# Mutating a minibinder against a Paracoccus fistulariae repeat protein

A leucine on a surface loop was the landmark of this site, a greasy side chain just past a helix bearing both acidic and hydrophobic residues. It belonged to the target, a tetratricopeptide repeat protein from Paracoccus fistulariae, of which the sequence here may be one domain.

Target sequence: MQVFSETGCAHGNVISCSDEGMLIIAGLNPDGDLQRAVTLVQQGCDRDYARACTNLGYLHFTGTAVSQSPEKAASYYRRGCDGGSAAGCRNLGLMVAQGDVPQKGLPSVDELLDRACDLGDVTAC

Starting binder, 67 residues in three helices: KTPMEEFREELVKREGDPDINLYGLAQLFLKLRKSGMSFEAAKKETFAALDKQVEEAKAVKAARKAQ

Structure prediction before any mutation:
Amino acid sequence: MQVFSETGCAHGNVISCSDEGMLIIAGLNPDGDLQRAVTLVQQGCDRDYARACTNLGYLHFTGTAVSQSPEKAASYYRRGCDGGSAAGCRNLGLMVAQGDVPQKGLPSVDELLDRACDLGDVTAC
Amino acid sequence: KTPMEEFREELVKREGDPDINLYGLAQLFLKLRKSGMSFEAAKKETFAALDKQVEEAKAVKAARKAQ
């Protein structure tokens, strides 16, 4: 189970280590390795931690610590949304609404924003 | 442990919290520090923002469930 935590993350579980990865990327640990940080976030998403998937989507949408890719961003946001991340649903809905990715195979913008609202994102209500 | 290490551990320990924007909270802390705010004051403001995110999410969920 605990393979990803063996790479030097002191928190001891995939959820906490994924969150630490985002703190490293944000600059709160200037000594942190950015590639290791992306790996921690990826490992969280690989274990279906919805916030990790949404965070990975954000990294690909902005090109932060990884190459920018709207297609990867939408895919990761979808996984976050399906896993209960309000921000994942909202961000995916906004990408579709703005034409960053096609709607084909995705819920409508209204459905995505309504789900984000149901999940607790006031800005989507 | 340094105060920064302690602070990061506190941020990560918010188990069960809804969709918290840790990246944005970290950016807020760094902006407050750059503006001259002390470490402890910036930390306090960051946790106040975090608590606000949690309370807003709870309120929206409650309002939606009542519909």
């Amino acid at each position: 189970m605990q393979v990803f935590s063996e790479t030097g993350c002191a928190h001891g579980n995939v959820i906490s280590c994924s969150d630490e990865g985002m703190l490293i990327i944000a600059g709160l640990n200037p000594d942190g390795d950015l590639q290791r940080a992306v790996t921690l976030v990826q490992q969280g998403c690989d274990r279906d931690y919805a916030r990790a998937c949404t965070n990975l989507g954000y990294l690909h949408f902005t090109g932060t610590a990884v190459s920018q890719s709207p297609e990867k961003a939408a895919s990761y946001y979808r996984r976050g949304c399906d896993g209960g991340s309000a921000a994942g649903c909202r961000n995916l809905g906004l990408m579709v609404a703005q034409g960053d990715v096609p709607q084909k195979g995705l819920p409508s913008v209204d459905e995505l924003l309504d789900r984000a609202c149901d999940l607790g994102d006031v800005t989507a209500c | 442990k340094t105060p920064m290490e302690e602070f990061r551990e506190e941020l990560v320990k918010r188990e069960g919290d809804p969709d918290i924007n840790l990246y944005g909270l970290a950016q807020l802390f760094l902006k407050l520090r750059k503006s001259g705010m002390s470490f402890e004051a910036a930390k306090k403001e960051t946790f106040a923002a975090l608590d606000k995110q949690v309370e807003e999410a709870k309120a929206v969920k409650a309002a939606r469930k009542a519909q």

That leucine, the target's Leu28, lay among side chains from the binder's first two helices. Each step applied mutations to the running best, initially the starting binder. Every structure and effect on binding here came from a structure prediction model, so each is presumably a sensible guess, but none was measured.

## Step 1: Y23I, K61V, R64Y

The binder's Tyr23, in helix 2, had rested on the target's Met22, Ile25, Ala26 and Tyr58. In helix 3, Lys61 had touched target Leu119 and Gly120, and Arg64 had formed salt bridges with target Asp114 and Asp118.

Computed binding went down sharply, and the starting design stayed. The binder sat differently, with Ile23 off target Met22 and Tyr64 over by target Val109 and Leu113. Losing a broad aromatic surface, the charge pairs or both could have unseated it.

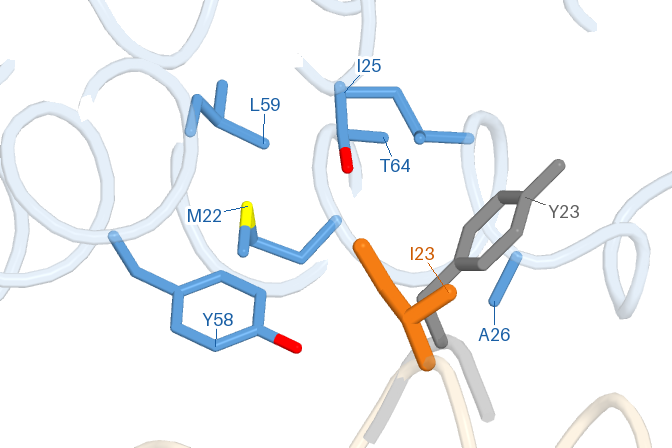
Y23I, with the old binder laid onto the new pose, shows the old side chain in gray, the new in orange and target residues including Met22, Ile25 and Tyr58 in blue. Here and below, any dashes link polar atoms that lie close in one sampled model; some don't hold up in repeat predictions, and the text doesn't count them.

## Step 2: E9A, A26G, Q27K

Glu9 in the binder's first helix had grazed target His11. In its second, Ala26 had leaned on target Leu28, and Gln27 had just reached the target's own Ala26.

Computed binding held about level, so the mutations were not kept. Lys27 hydrogen-bonded to the backbone of target Ala26, while Gly26 and Ala9 only brushed the target. Small gains and losses may have cancelled.

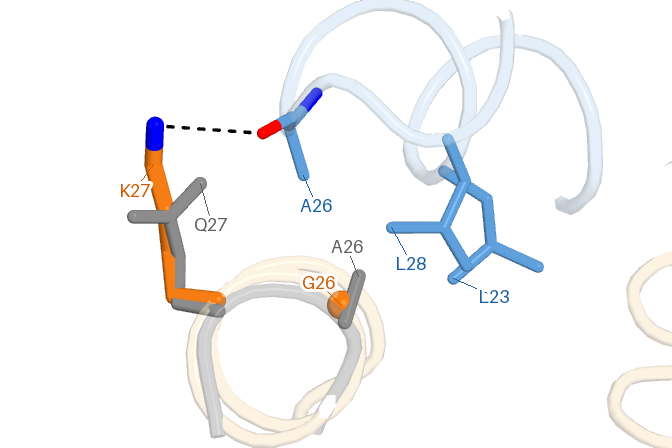
A26G and Q27K are shown beside target Leu23, Ala26 and Leu28.

## Step 3: E15K, Q27K, K44E

Two charge reversals accompanied Q27K. Neither the binder's Glu15 in helix 1 nor its Lys44 in helix 3 had held a steady contact, and Gln27 had only skimmed target Ala26.

Computed binding went up, and all three mutations entered the running best. Lys15 formed a salt bridge with target Asp19 and a hydrogen bond with target Tyr49. Lys27 again bonded to the backbone of target Ala26, while Glu44 stayed clear. Replacing a negative charge with a positive one near an aspartate was a plausible source of the gain, though it was not tested alone.

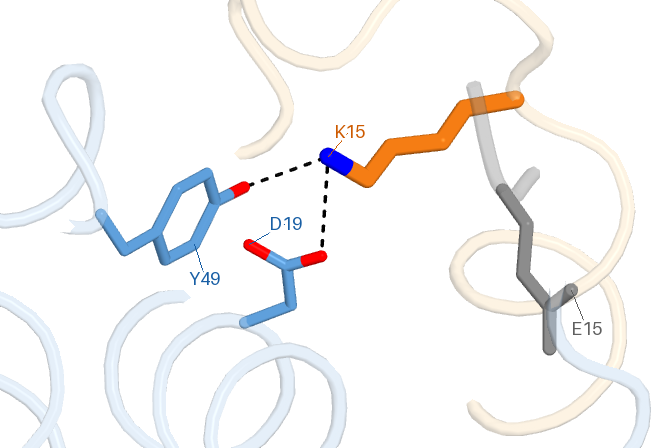
E15K appears with target Asp19 and Tyr49, the old binder laid onto the new pose.

## Step 4: V12I, D17E, A26S

The binder's Val12, in helix 1, had sat against target Ser16 and Asp19, and its Ala26 against target Leu28. Its loop residue Asp17 had no regular partner.

Computed binding fell steeply, and the set was dropped. No reliable pose emerged, so there were no new contacts to read. Isoleucine may have crowded a snug spot, or serine's hydroxyl may have suited the neighboring leucine poorly. Even conservative mutations can add up to a large effect.

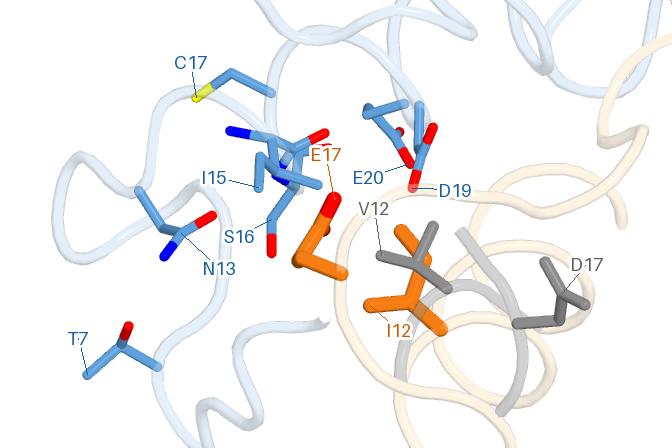
V12I and D17E are laid onto the earlier pose, near target Ser16, Asp19 and Glu20.

## Step 5: K15R, G16F, D19N

The binder's Lys15 had paired with target Asp19 and Tyr49. In the following loop, Gly16 had grazed target Gln2, and the binder's own Asp19 had made a salt bridge to target Arg51 and hydrogen bonds to target Ser85 and Ala86.

This combination sent computed binding far down and was discarded. Arg15 lay beside the like-charged target Arg51, and Phe16 touched target Met1. Asn19 bonded to the backbone of target Ala86 and Leu119 but lost Arg51 and Ser85. Disrupted charge pairing probably contributed.

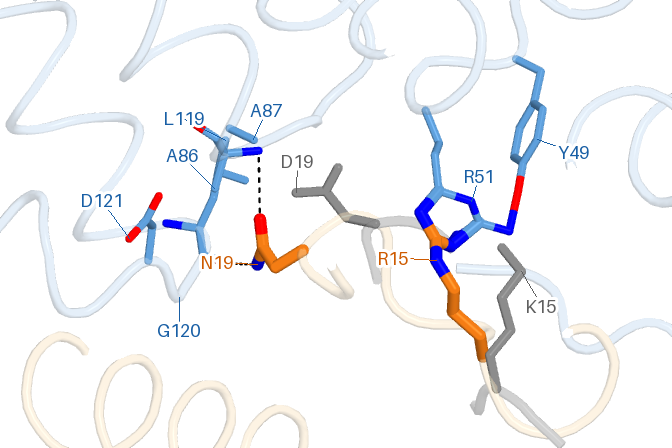
D19N and K15R are drawn with target residues including Tyr49, Arg51, Ala86 and Leu119.

## Step 6: E9A, N21D, A26G

The binder's loop residue Asn21 had hydrogen-bonded to target Arg51. Its Ala26 still touched target Leu28, and Glu9 had no lasting contact.

Computed binding rose, making this the running best. Asp21 formed a salt bridge with target Arg51, while Ala9 and Gly26 made only glancing contacts. E9A and A26G had been part of the neutral set in step 2, which pointed toward the new charge, although the different background left that uncertain.

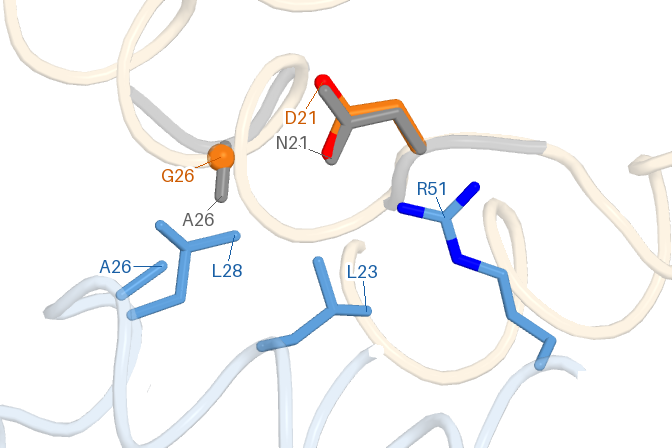
A26G and N21D are shown with target Leu23, Ala26, Leu28 and Arg51.

## Step 7: L25I

Leu25, in the binder's second helix, had made no steady contact with the target.

With this single mutation computed binding went up, and it was carried forward. The new isoleucine also stayed off the target. Elsewhere, the binder's Lys15 settled against target Asp19 and Arg64 gained a hydrogen bond to the backbone of target Cys117, while Asp21 lost its salt bridge. The contacts did not clearly explain the gain; the branched side chain may have adjusted the binder's internal packing.

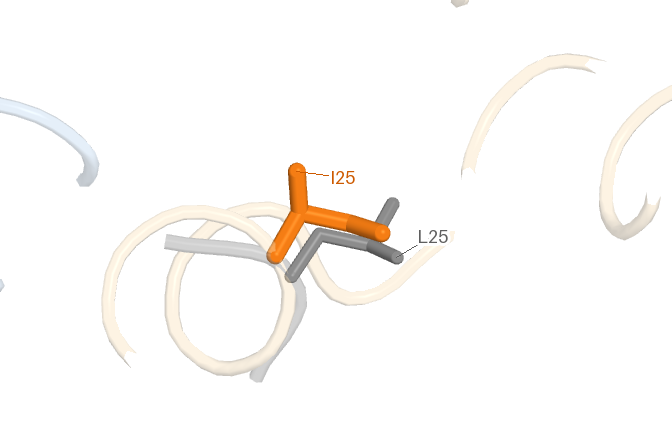
L25I is shown with no target residue near enough to draw.

## Step 8: F7R, K15R, K27R

Arginine replaced three binder residues. Phe7 in helix 1 had covered target Leu28, Lys15 had engaged target Asp19 and Tyr49, and Lys27 had bonded to target Ala26.

Computed binding dropped a long way, leaving the running best unchanged. The variant could not be placed with confidence. A charge at position 7 would be a poor partner for leucine, but K15R, now in a second losing set, was also suspect.

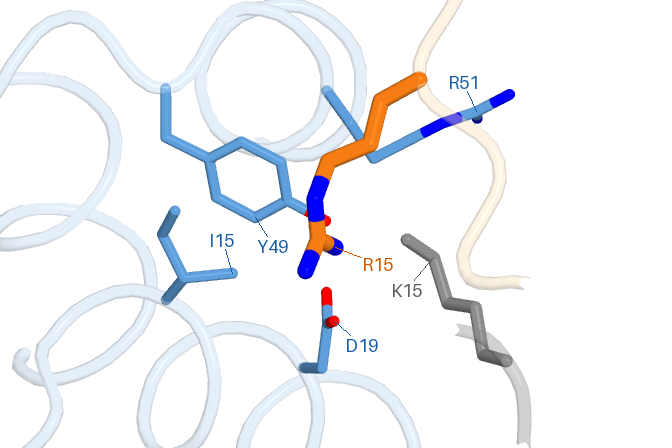
K15R is laid onto the earlier pose beside target Ile15, Asp19, Tyr49 and Arg51.

## Step 9: L11Y, D19H, L22Y

The binder's Leu11 in helix 1 and Leu22 in helix 2 had both pressed on target Leu23, with Leu22 also reaching target Asp19. The binder's Asp19 had held target Arg51 and Ser85.

A large fall in computed binding ruled out the set, and no dependable pose remained. The tyrosines may have been too bulky around target Leu23, and histidine removed the negative charge facing target Arg51.

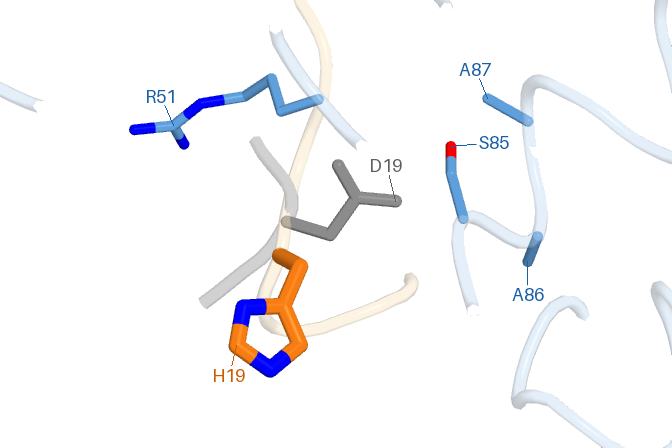
D19H appears with target Arg51, Ser85, Ala86 and Ala87.

## Step 10: I20Q

Ile20, in the binder's loop, had only brushed target Arg51.

Computed binding went down heavily, so isoleucine stayed. Gln20 touched that arginine just as lightly, but the pose shifted and the binder's distant Arg64 lost its bond to target Cys117. Local contacts did not account for this. Perhaps the hydrophobic side chain had braced the loop against the rest of the binder.

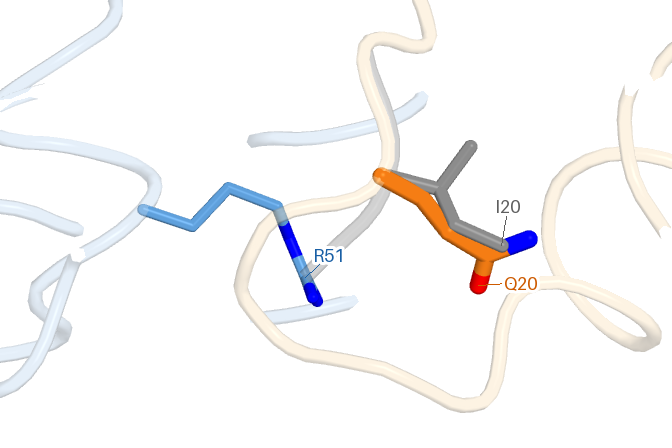
I20Q is shown next to target Arg51.

## Step 11: L30P

The binder's Leu30, in helix 2, had lain against target Gly27 and Leu28.

Proline drove computed binding far down and was rejected, with no trustworthy pose to inspect. Because proline lacks the backbone NH that a helix uses for hydrogen bonding, it likely distorted helix 2 as well as removing a hydrophobic contact.

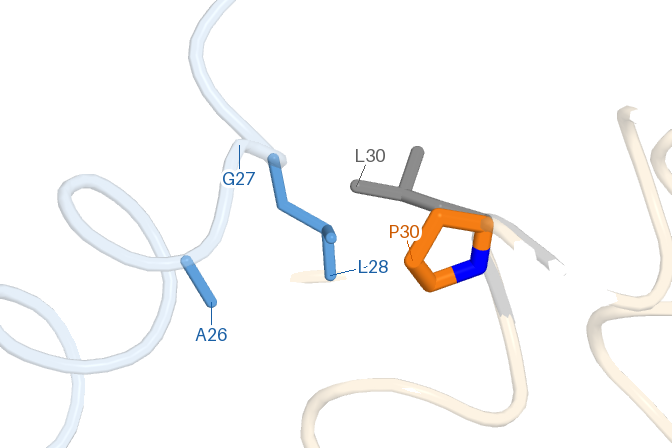
L30P is laid onto the earlier pose by target Ala26, Gly27 and Leu28.

## Step 12: R8L

Arg8, in the binder's first helix, had formed a salt bridge with target Glu20, lain along target Leu23, Ile24 and Leu28, and hydrogen-bonded to the Leu28 backbone.

Computed binding went down, and arginine was retained. Leu8 still touched both target leucines but lost Ile24 and the polar bonds. Arginine apparently did two jobs, packing with its long stem and bonding with its charged tip, and leucine could do only part of the first.

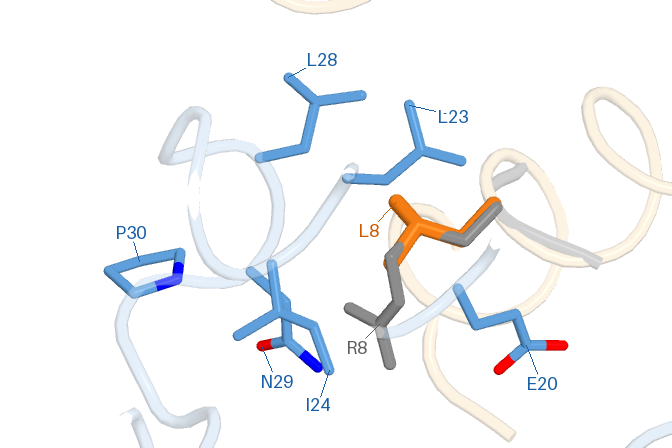
R8L is drawn among target residues including Glu20, Leu23, Ile24 and Leu28.

## Step 13: D21R

The binder's loop residue Asp21 had by now kept only faint contact with target Arg51.

Reversing its charge brought computed binding down sharply, and the mutation was set aside. No pose was convincing. Repulsion from target Arg51 or arginine's bulk offered likely reasons, since the smaller asparagine and aspartate had both been accommodated here.

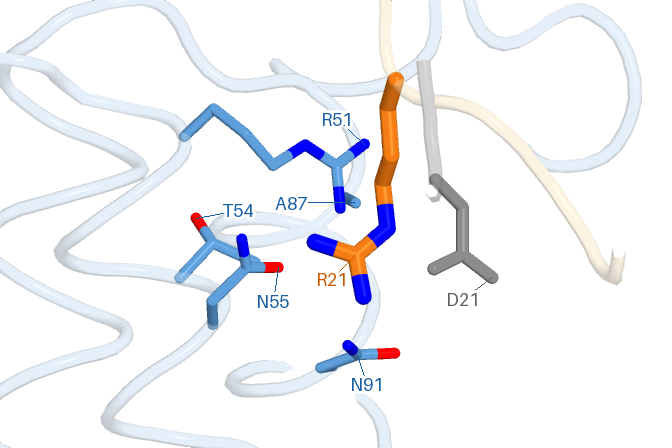
D21R is laid onto the earlier pose near target Arg51, Thr54 and Asn55.

## Step 14: R8I, L11M, V12L

Along the binder's first helix, Arg8 had spanned target Glu20 and Leu28, Leu11 had met target Leu23, and Val12 had touched target Ser16, Asp19 and Glu20.

Computed binding declined, and the running best stood. Ile8 kept the leucine contacts without the salt bridge, Met11 still met target Leu23, and Leu12 lost target Ser16. The binder's Asp19 also let go of target Ser85. Given step 12, losing Arg8 might have been enough to explain the decline.

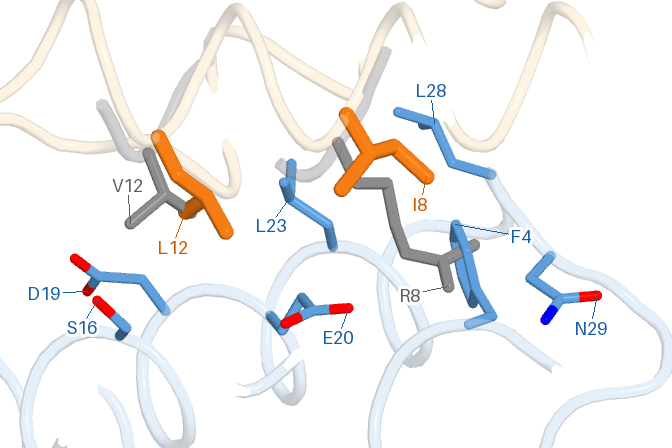
R8I and V12L appear with target residues including Ser16, Glu20, Leu23 and Leu28.

## Step 15: R8I, D19Q, L22H

The binder's Arg8 and Asp19 had formed salt bridges with target Glu20 and Arg51, respectively. Its Leu22 had rested on target Asp19 and Leu23.

Computed binding plunged, and none of the mutations was kept. In a shifted pose, Ile8 still touched target Leu23 and Leu28, Gln19 merely grazed target Ala87, and His22 found no steady partner. The binder's unchanged Lys15 lost its bonds too, suggesting that these contacts depended on one another for positioning.

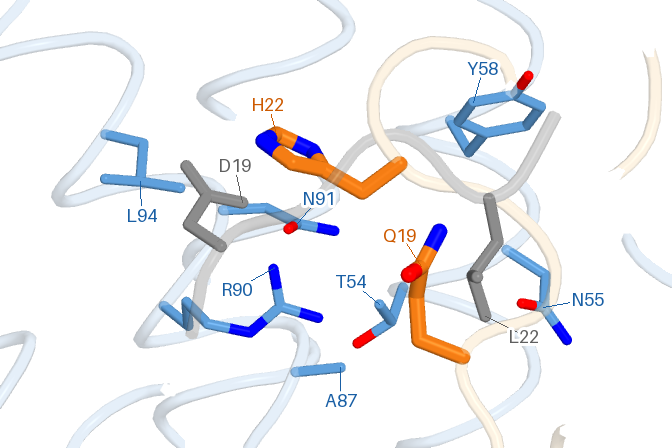
D19Q and L22H are shown near target Tyr58, Ala87 and Asn91, the old binder laid onto the new pose.

## Step 16: M4F, L11F, L30F

Phenylalanine replaced the binder's Met4 in helix 1 and Leu30 in helix 2, both of which had touched target Leu28, and its Leu11, which had touched target Leu23.

Computed binding went down by a wide margin, and the variant was discarded without a credible pose. Although these positions stayed hydrophobic, one or more of the rigid rings probably did not fit.

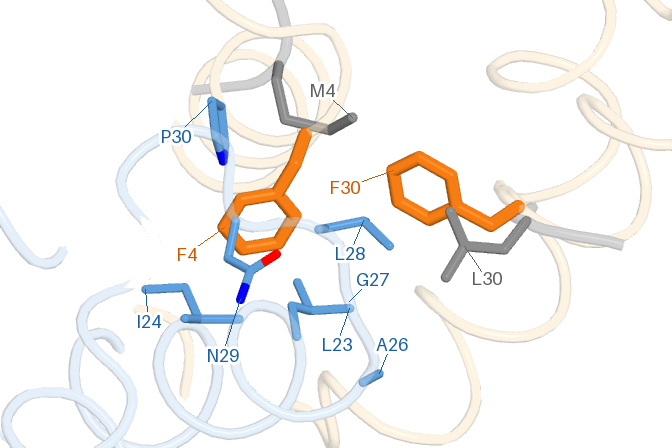
M4F and L30F are laid onto the earlier pose around target Leu23, Gly27 and Leu28.

## The resulting design

The best design overall came from step 7 and carried E9A, E15K, N21D, L25I, A26G, Q27K and K44E. Its computed binding was far above that of the start, and its interface was predicted with confidence.

Final sequence: KTPMEEFRAELVKRKGDPDIDLYGIGKLFLKLRKSGMSFEAAKEETFAALDKQVEEAKAVKAARKAQ

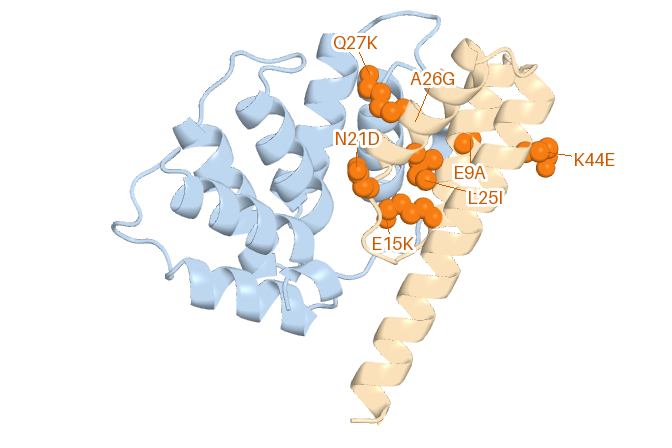
The whole final complex shows the target in pale blue, the binder in pale orange and the side chains that differ from the start as orange spheres.

## What this target wanted from a binder

The predictions favored a closely fitted hydrophobic center. The binder's Met4, Phe7, Phe29 and Leu30 surrounded target Leu28, its Leu11 and Leu22 covered target Leu23, and its aromatic Tyr23 spread across target Met22, Ile25 and Tyr58.

Around that center they favored matched charges: binder Arg8 for target Glu20, binder Lys15 for target Asp19, binder Asp19 for target Arg51, and binder Arg64 for target Asp118. The binder's Lys27 added a hydrogen bond to the target's backbone. Isoleucine was preferred at binder positions 20 and 25 despite little or no target contact.

Single mutations argued against leucine at binder position 8, glutamine at 20, arginine at 21 and proline at 30. Less directly, combined mutations warned against arginine at 15, larger residues at 12, replacing the aspartate at 19, and adding aromatic bulk or a charge at the hydrophobic positions around the two target leucines.